# A minibinder against a Chloroflexota N-acetyltransferase domain

A tryptophan sits in a loop of the target, offering a binder its broad aromatic ring. The target is an N-acetyltransferase domain-containing protein from Chloroflexota, possibly just one domain of it, and the binder is a 64-residue miniprotein. Every structure and outcome here is a computed prediction, not a laboratory measurement.

Target sequence: MNVTVRPVEPWEQDDYFAMMEPYHRELDVYDPHAAESHGSDEGYRAAVLSDMEGRELLWIESNGIRAGFAMVRVFPDWPDESRDVATISEFYVSPAFRRHGVGRGAVEAILADHRERGTFEVEAGILRDNAAAIAFWARMGFELRFYQTARRP

Starting binder: MTIKYIEGPGSARIEVIIDDPEVRLEVFKDVVRLVRRLADQLLLNVDLSFTEEGNTLIIDIKEK

Predicted structure:
Amino acid sequence: MNVTVRPVEPWEQDDYFAMMEPYHRELDVYDPHAAESHGSDEGYRAAVLSDMEGRELLWIESNGIRAGFAMVRVFPDWPDESRDVATISEFYVSPAFRRHGVGRGAVEAILADHRERGTFEVEAGILRDNAAAIAFWARMGFELRFYQTARRP
Amino acid sequence: MTIKYIEGPGSARIEVIIDDPEVRLEVFKDVVRLVRRLADQLLLNVDLSFTEEGNTLIIDIKEK
């Protein structure tokens, strides 16, 4: 099994954001404020495309077949702005490709790319009640840094 | 820790004041990463800048 991660081409963007819609529905289960936080899928796409600096839209492919997607955003670190940090903002493997090591292979490919680019640290966010995601990122060596909490007044 | 928030037209400033020098830099780093991650997660169309002055981290947020 050959897992690769590659940039999404402009003519592929409709397919990319279409695949992202069921992913957002899966995430909504873990976020009690999801409907209020994300707005419409069209609004999400517009917001992403209006702010592409340091942002990478990525396909995850298994043996050349589209298996999922990722999104990575790169920022200068602080206070040492001479080095970068990256955040994996979105990460999805479609159900047909789960349990075959595609997720692990994709994370390893992203980490290898960023190692070659000299990125100082790569981070990923996890919704608290998403036990599968928590276990996955822990197995990939990501360490918990903080919990984000919220409520209505 | 003391946090001050100052809002203007199309802009905001947050000042984070840490009196304890032993933890100050590490708390500032954590705050910067949190603010950047939140702005990205919420898809805020803003410019962020971060300045350290003495015991204070100054965070400037400006609409693009």

The binder's helix runs from that tryptophan, target W78, toward the target arginines R55 and R73. Each mutant is made from and compared with the parent, the best design so far.

## The tryptophan loop and the arginine pair

Would L25P strengthen the binder's grip on the target? No, predicted binding stays roughly where it was. L25, in the binder's helix, rests against target P79. Proline gives up that contact, and binder K29 also loses touch with target W78 and P79. These contacts seem dispensable in the starting design, which remains the parent.

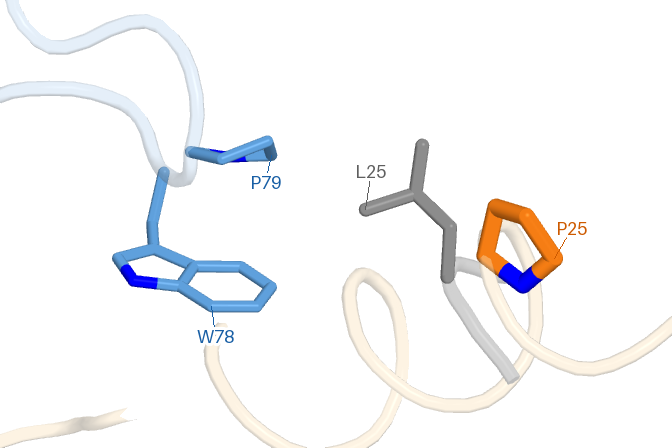
L25P near target W78 and P79, with the old side chain gray, the new one orange and target residues blue. Here and below, any dashes link polar atoms that lie close in one sampled model; the discussion ignores those that don't recur across predictions.

Is F28V tolerated without loss of affinity? No, predicted affinity falls. F28, a turn further along the helix, lies against target W78, whereas the valine mutant cannot be placed reliably on the target. Valine is probably too short to stand in for a ring against the tryptophan.

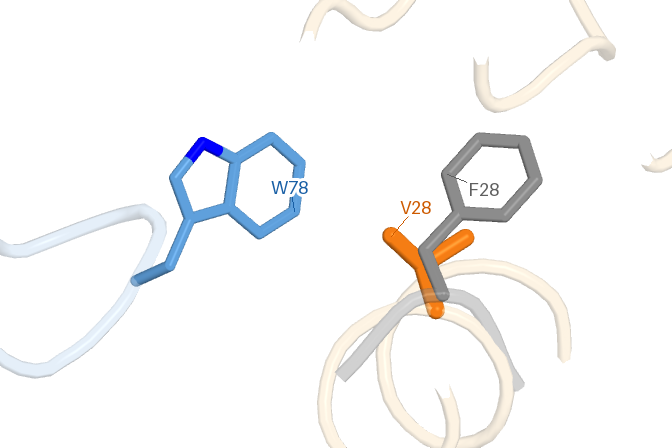
F28V beside target W78.

Weaker or stronger: the binder with L25M? Neither, as predicted. The flexible methionine keeps leucine's contact with target P79 and also reaches W78, but the added reach brings no clear benefit, so leucine stays.

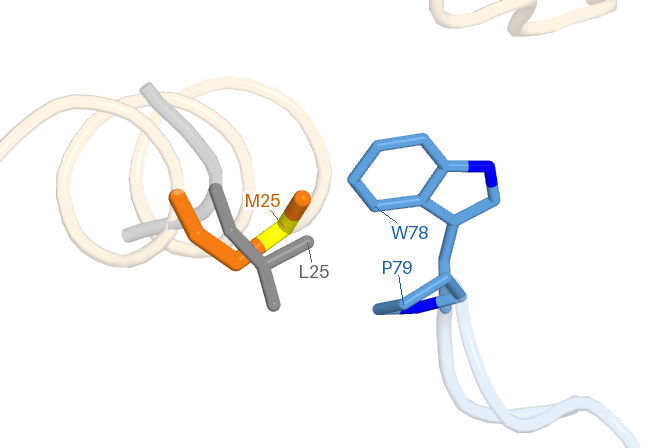
L25M with target W78 and P79.

Would D40L tighten the grip? No, it weakens predicted binding. D40, late in the binder's helix, forms salt bridges with target R55 and R73 and lies against R73 and F75. With leucine, the binder's placement becomes uncertain. A greasy side chain can offer those arginines neither charge nor hydrogen bonds, which likely explains the loss.

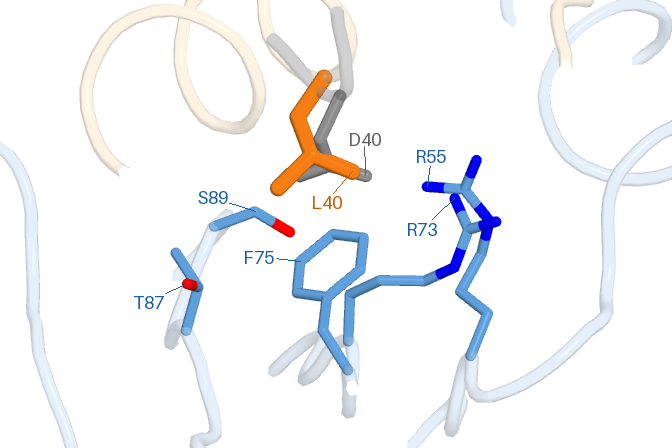
D40L among target R55, R73, F75, T87 and S89.

Is F28Y+D40R tolerated? No, predicted affinity drops steeply, and no dependable binding mode emerges. Tyrosine adds a hydroxyl to the ring that meets target W78, while arginine puts a positive charge where aspartate pairs with target R55 and R73. Repulsion is a plausible cause, but the pair leaves each replacement's share unknown.

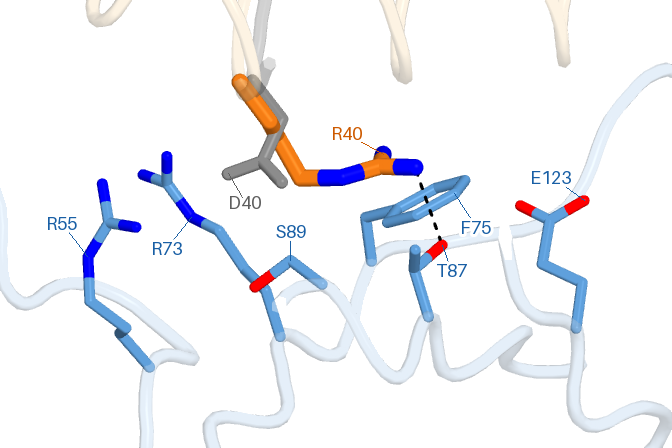
D40R with target R55, R73, F75, T87, S89 and E123.

Weaker or stronger: the binder with R36M+D40V? Much weaker by prediction, again without a reliable placement. In the parent's helix, R36 lies against target F75 and hydrogen-bonds to the backbone of P76. Methionine cannot donate that bond, and valine cannot make D40's salt bridges. Either loss, or both, could be responsible.

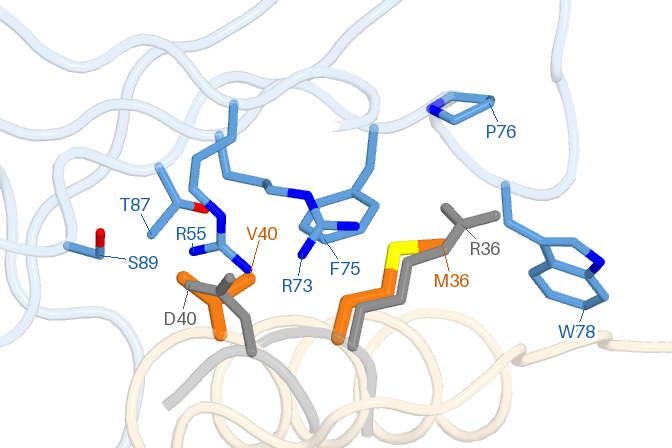
R36M+D40V near target R55, R73, F75, P76, W78, T87 and S89.

## The middle of the helix and its surroundings

Would R37L+L44I improve the hold? No, modelled binding is about the same. Helix residue R37 only grazes target E123, G125 and F146, and leucine just brushes T87. Binder loop position 44 makes no lasting contact with either side chain. Binder R33 picks up target V85 and binder N45 picks up D51, but the parent stands.

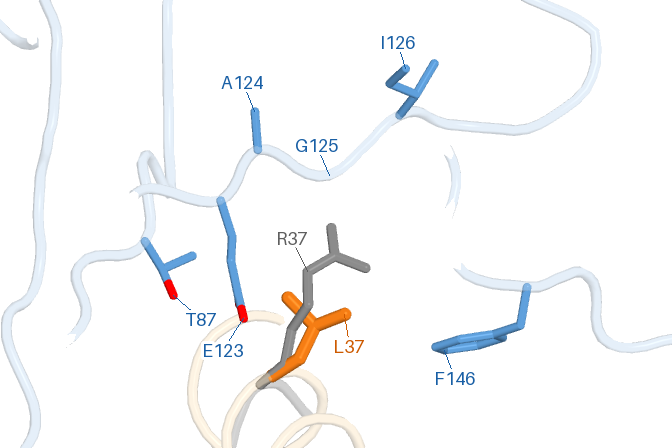
R37L near target T87, E123, A124, G125, I126 and F146.

Is E52A tolerated? Yes, with predicted affinity essentially unchanged. E52, on the binder's third strand, touches target W78, and alanine still does. The contact apparently needs neither glutamate's charge nor its length. With no gain, the replacement is left behind.

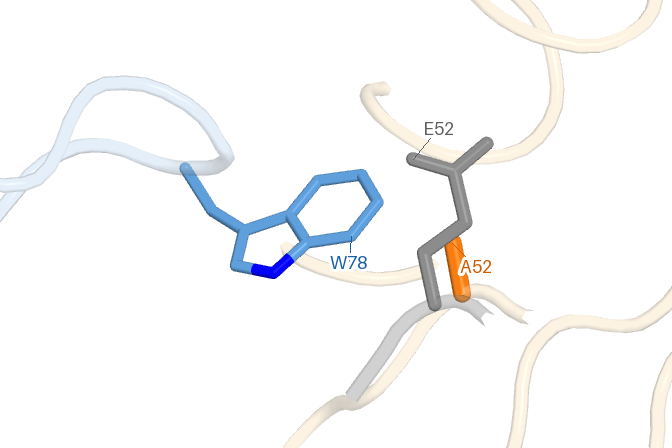
E52A beside target W78.

Weaker or stronger: the binder with R36Y? Stronger in the prediction, and it becomes the parent. Tyrosine trades arginine's hydrogen bond to the target P76 backbone for packing against both F75 and P76, and its flat ring probably suits those nonpolar rings. Elsewhere, binder L25 gains target W78 and binder R33 gains F75 and V85, while binder L34 loses F146.

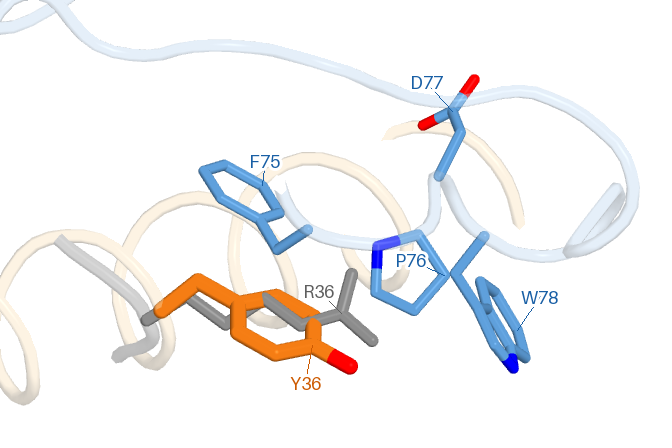
R36Y with target F75, P76, D77 and W78.

## The chain end and the helix face

Would L57I+K64R strengthen the grip? No, the grip is predicted to weaken. Position 57, on the binder's fourth strand, touches target W78 as either leucine or isoleucine. At the chain end, arginine keeps lysine's salt bridges to target D51 and E53, and likewise sits near the positive R73. The losses lie elsewhere: binder R33 with target F75, binder R37's salt bridge with E123, and binder N45 with D51. A small shift of the binder could explain this, though neither replacement can be singled out.

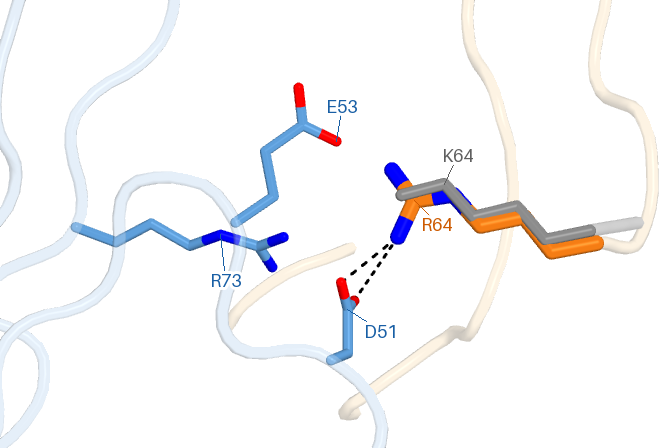
K64R with target D51, E53 and R73.

Is R37M tolerated? Yes, and predicted affinity even improves, so it joins R36Y in the parent. R37 forms a salt bridge with target E123 in the outgoing parent, while methionine has no persistent target contact. The contacts do not explain the gain, but they show that a salt bridge need not be worth keeping.

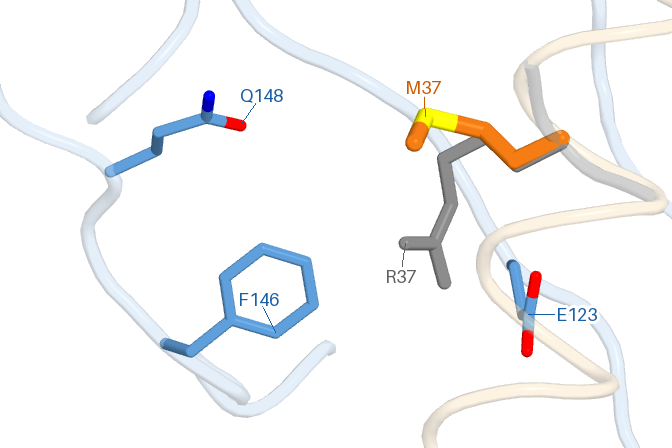
R37M near target E123, F146 and Q148.

Weaker or stronger: the present parent with L25P? Far weaker by prediction, with no trustworthy bound arrangement, although the same replacement is neutral in the starting design. L25 now leans on target W78 instead of P79. Proline shortens the side chain and can distort a helix, which may matter more once this position meets the tryptophan.

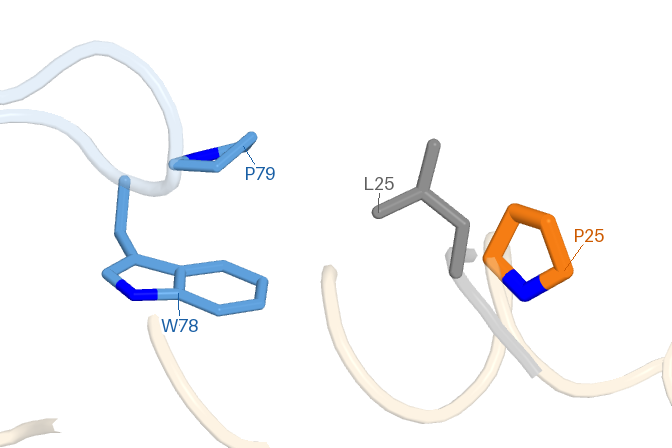
L25P, laid onto the parent's pose, with target W78 and P79.

Would F28N firm up the hold? No, predicted binding weakens greatly, and the binder's position is left in doubt. Asparagine swaps the ring against target W78 for a small polar amide. Together with the valine mutant, this suggests that the position needs a large nonpolar surface.

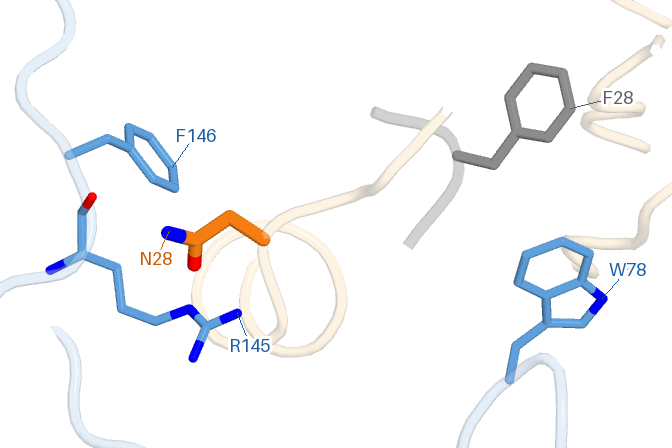
F28N, laid onto the parent's pose, with target W78, R145 and F146.

Is K64N tolerated? No, much of the predicted affinity is lost, and the mutant finds no convincing placement. The binder's terminal lysine pairs with target D51 and E53, and asparagine is both shorter and neutral. Reaching that acidic loop with a positive charge seems to outweigh any repulsion from target R73.

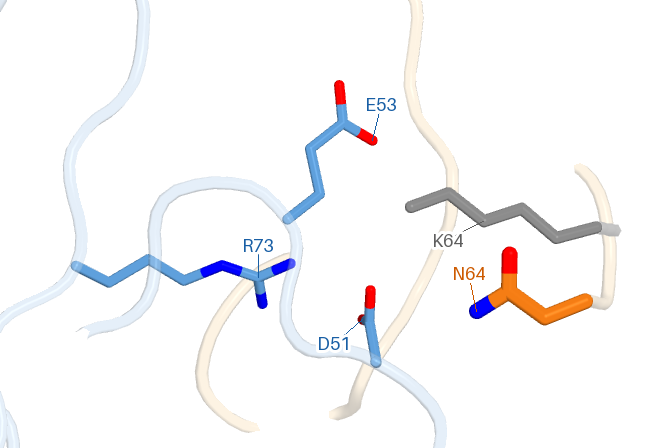
K64N, laid onto the parent's pose, with target D51, E53 and R73.

## Where the helix meets the following loop

Weaker or stronger: the binder with L43F? The prediction is far weaker. L43, in the loop after the binder's helix, nestles against Y44, A47 and V48 on a target helix. With phenylalanine, the complex cannot be modelled with confidence. The ring is also hydrophobic, but perhaps the wrong shape for this patch.

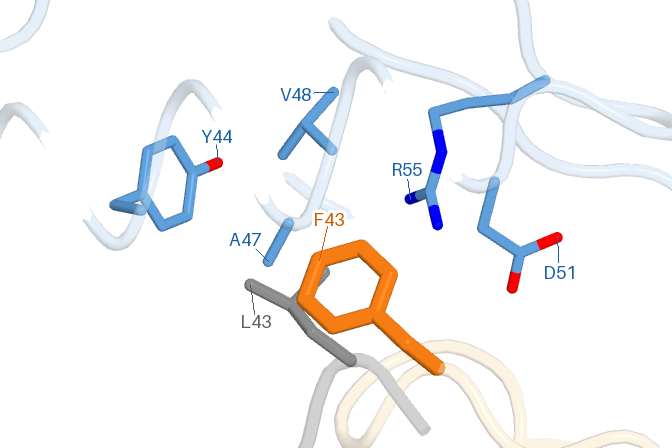
L43F, laid onto the parent's pose, with target Y44, A47, V48, D51 and R55.

Would D40N strengthen the grip? No, computed binding hardly moves, and aspartate stays. In this parent, D40 forms a salt bridge with target R55 and a hydrogen bond with S89. Asparagine instead hydrogen-bonds to R55 and R73 and lies against R73. Set beside the leucine, valine and arginine mutants, this suggests that a compact hydrogen-bond acceptor matters more than a full negative charge.

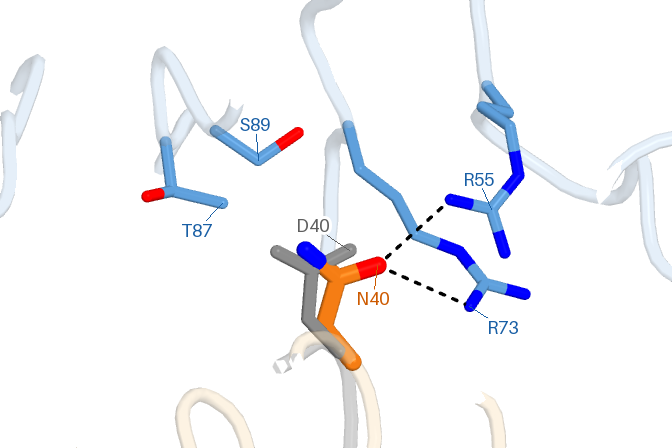
D40N with target R55, R73, T87 and S89.

Is L43M tolerated? No, predicted affinity falls sharply, with no secure placement for the binder. Methionine is close to leucine in size but unbranched and more flexible. Since phenylalanine fares badly too, the patch formed by target Y44, A47 and V48 appears to select for leucine's shape and not merely for hydrophobicity.

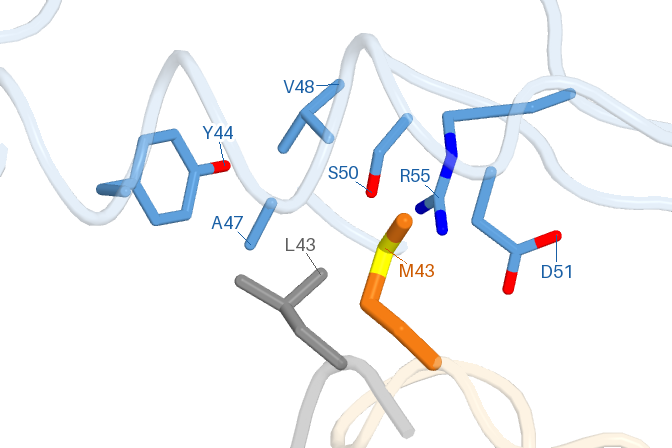
L43M, laid onto the parent's pose, with target Y44, A47, V48, S50, D51 and R55.

Weaker or stronger: the binder with A39V? Stronger, as modelled, and it is carried forward. A39, in the helix, has no regular target contact, and valine only skims target R73. Binder Y36, however, gains a hydrogen bond to the target P76 backbone and contact with V85, and binder D40 gains T87, while binder R33 loses F75. The extra bulk may help by adjusting how its neighbors sit.

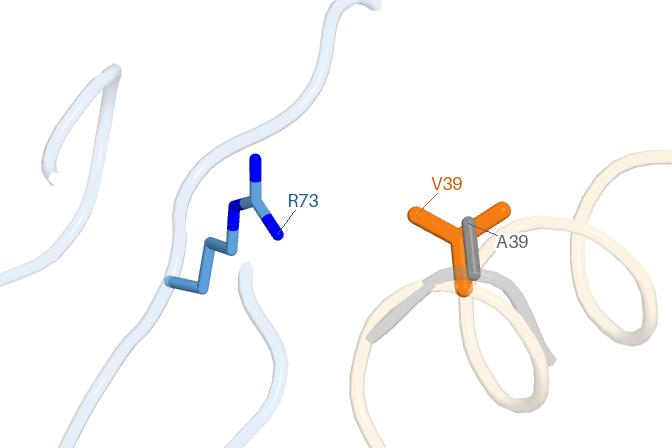
A39V beside target R73.

Would N45A+E52M strengthen the hold? Yes, it strengthens predicted binding, and both replacements are kept. Alanine in the binder's loop preserves asparagine's contact with target D51, and methionine preserves glutamate's with W78. Binder F50 gains a backbone hydrogen bond to W78, and binder K64 now also rests against D51. A nonpolar methionine may suit the tryptophan, but E52A alone is neutral in an earlier parent, and the credit here belongs to the pair.

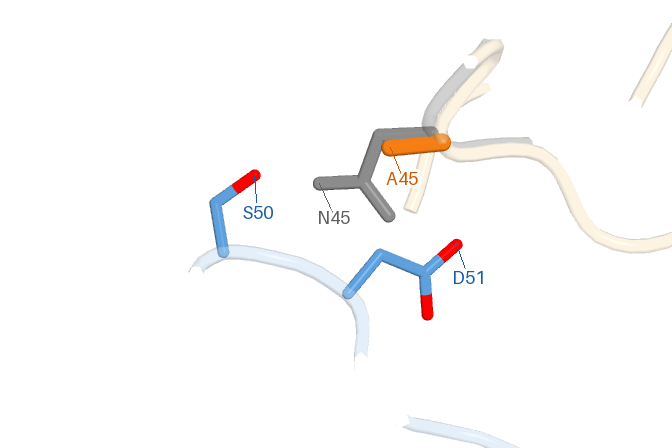
N45A near target S50 and D51.

## The whole interface

The best design carries R36Y+R37M+A39V+N45A+E52M. It is predicted to bind far better than the start, with a confidently modelled interface.

Final binder: MTIKYIEGPGSARIEVIIDDPEVRLEVFKDVVRLVYMLVDQLLLAVDLSFTMEGNTLIIDIKEK

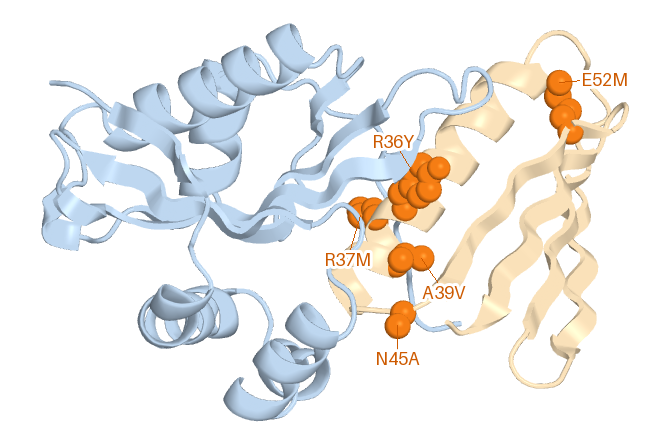
The final complex, with the target pale blue, the binder pale orange and the side chains that differ from the start as orange spheres.

The predictions favor a largely nonpolar cradle for target W78, built from binder L25, F28, K29, V32, F50, M52 and L57. Position 28 does best with its large ring, while position 52 accepts varied side chains. Next door, target F75, P76 and V85 suit tyrosine at binder position 36, with valine at 39 also meeting F75 in the final model. Methionine is preferred to arginine at 37, for reasons the contacts leave open.

Target R55 and R73 favor aspartate or asparagine at binder position 40, the target's helical patch favors leucine at 43, and target D51 and E53 favor lysine at 64. Binder D30 pairs with target R145, and binder R33 with D77, E121 and E123, though neither position is tested by replacement.

The predictions argue against small side chains at binder position 28, hydrophobic and probably positive ones at 40, phenylalanine or methionine at 43, and a short neutral residue at 64. Proline at 25 is also best avoided, since its predicted harmlessness in one parent does not carry over to another.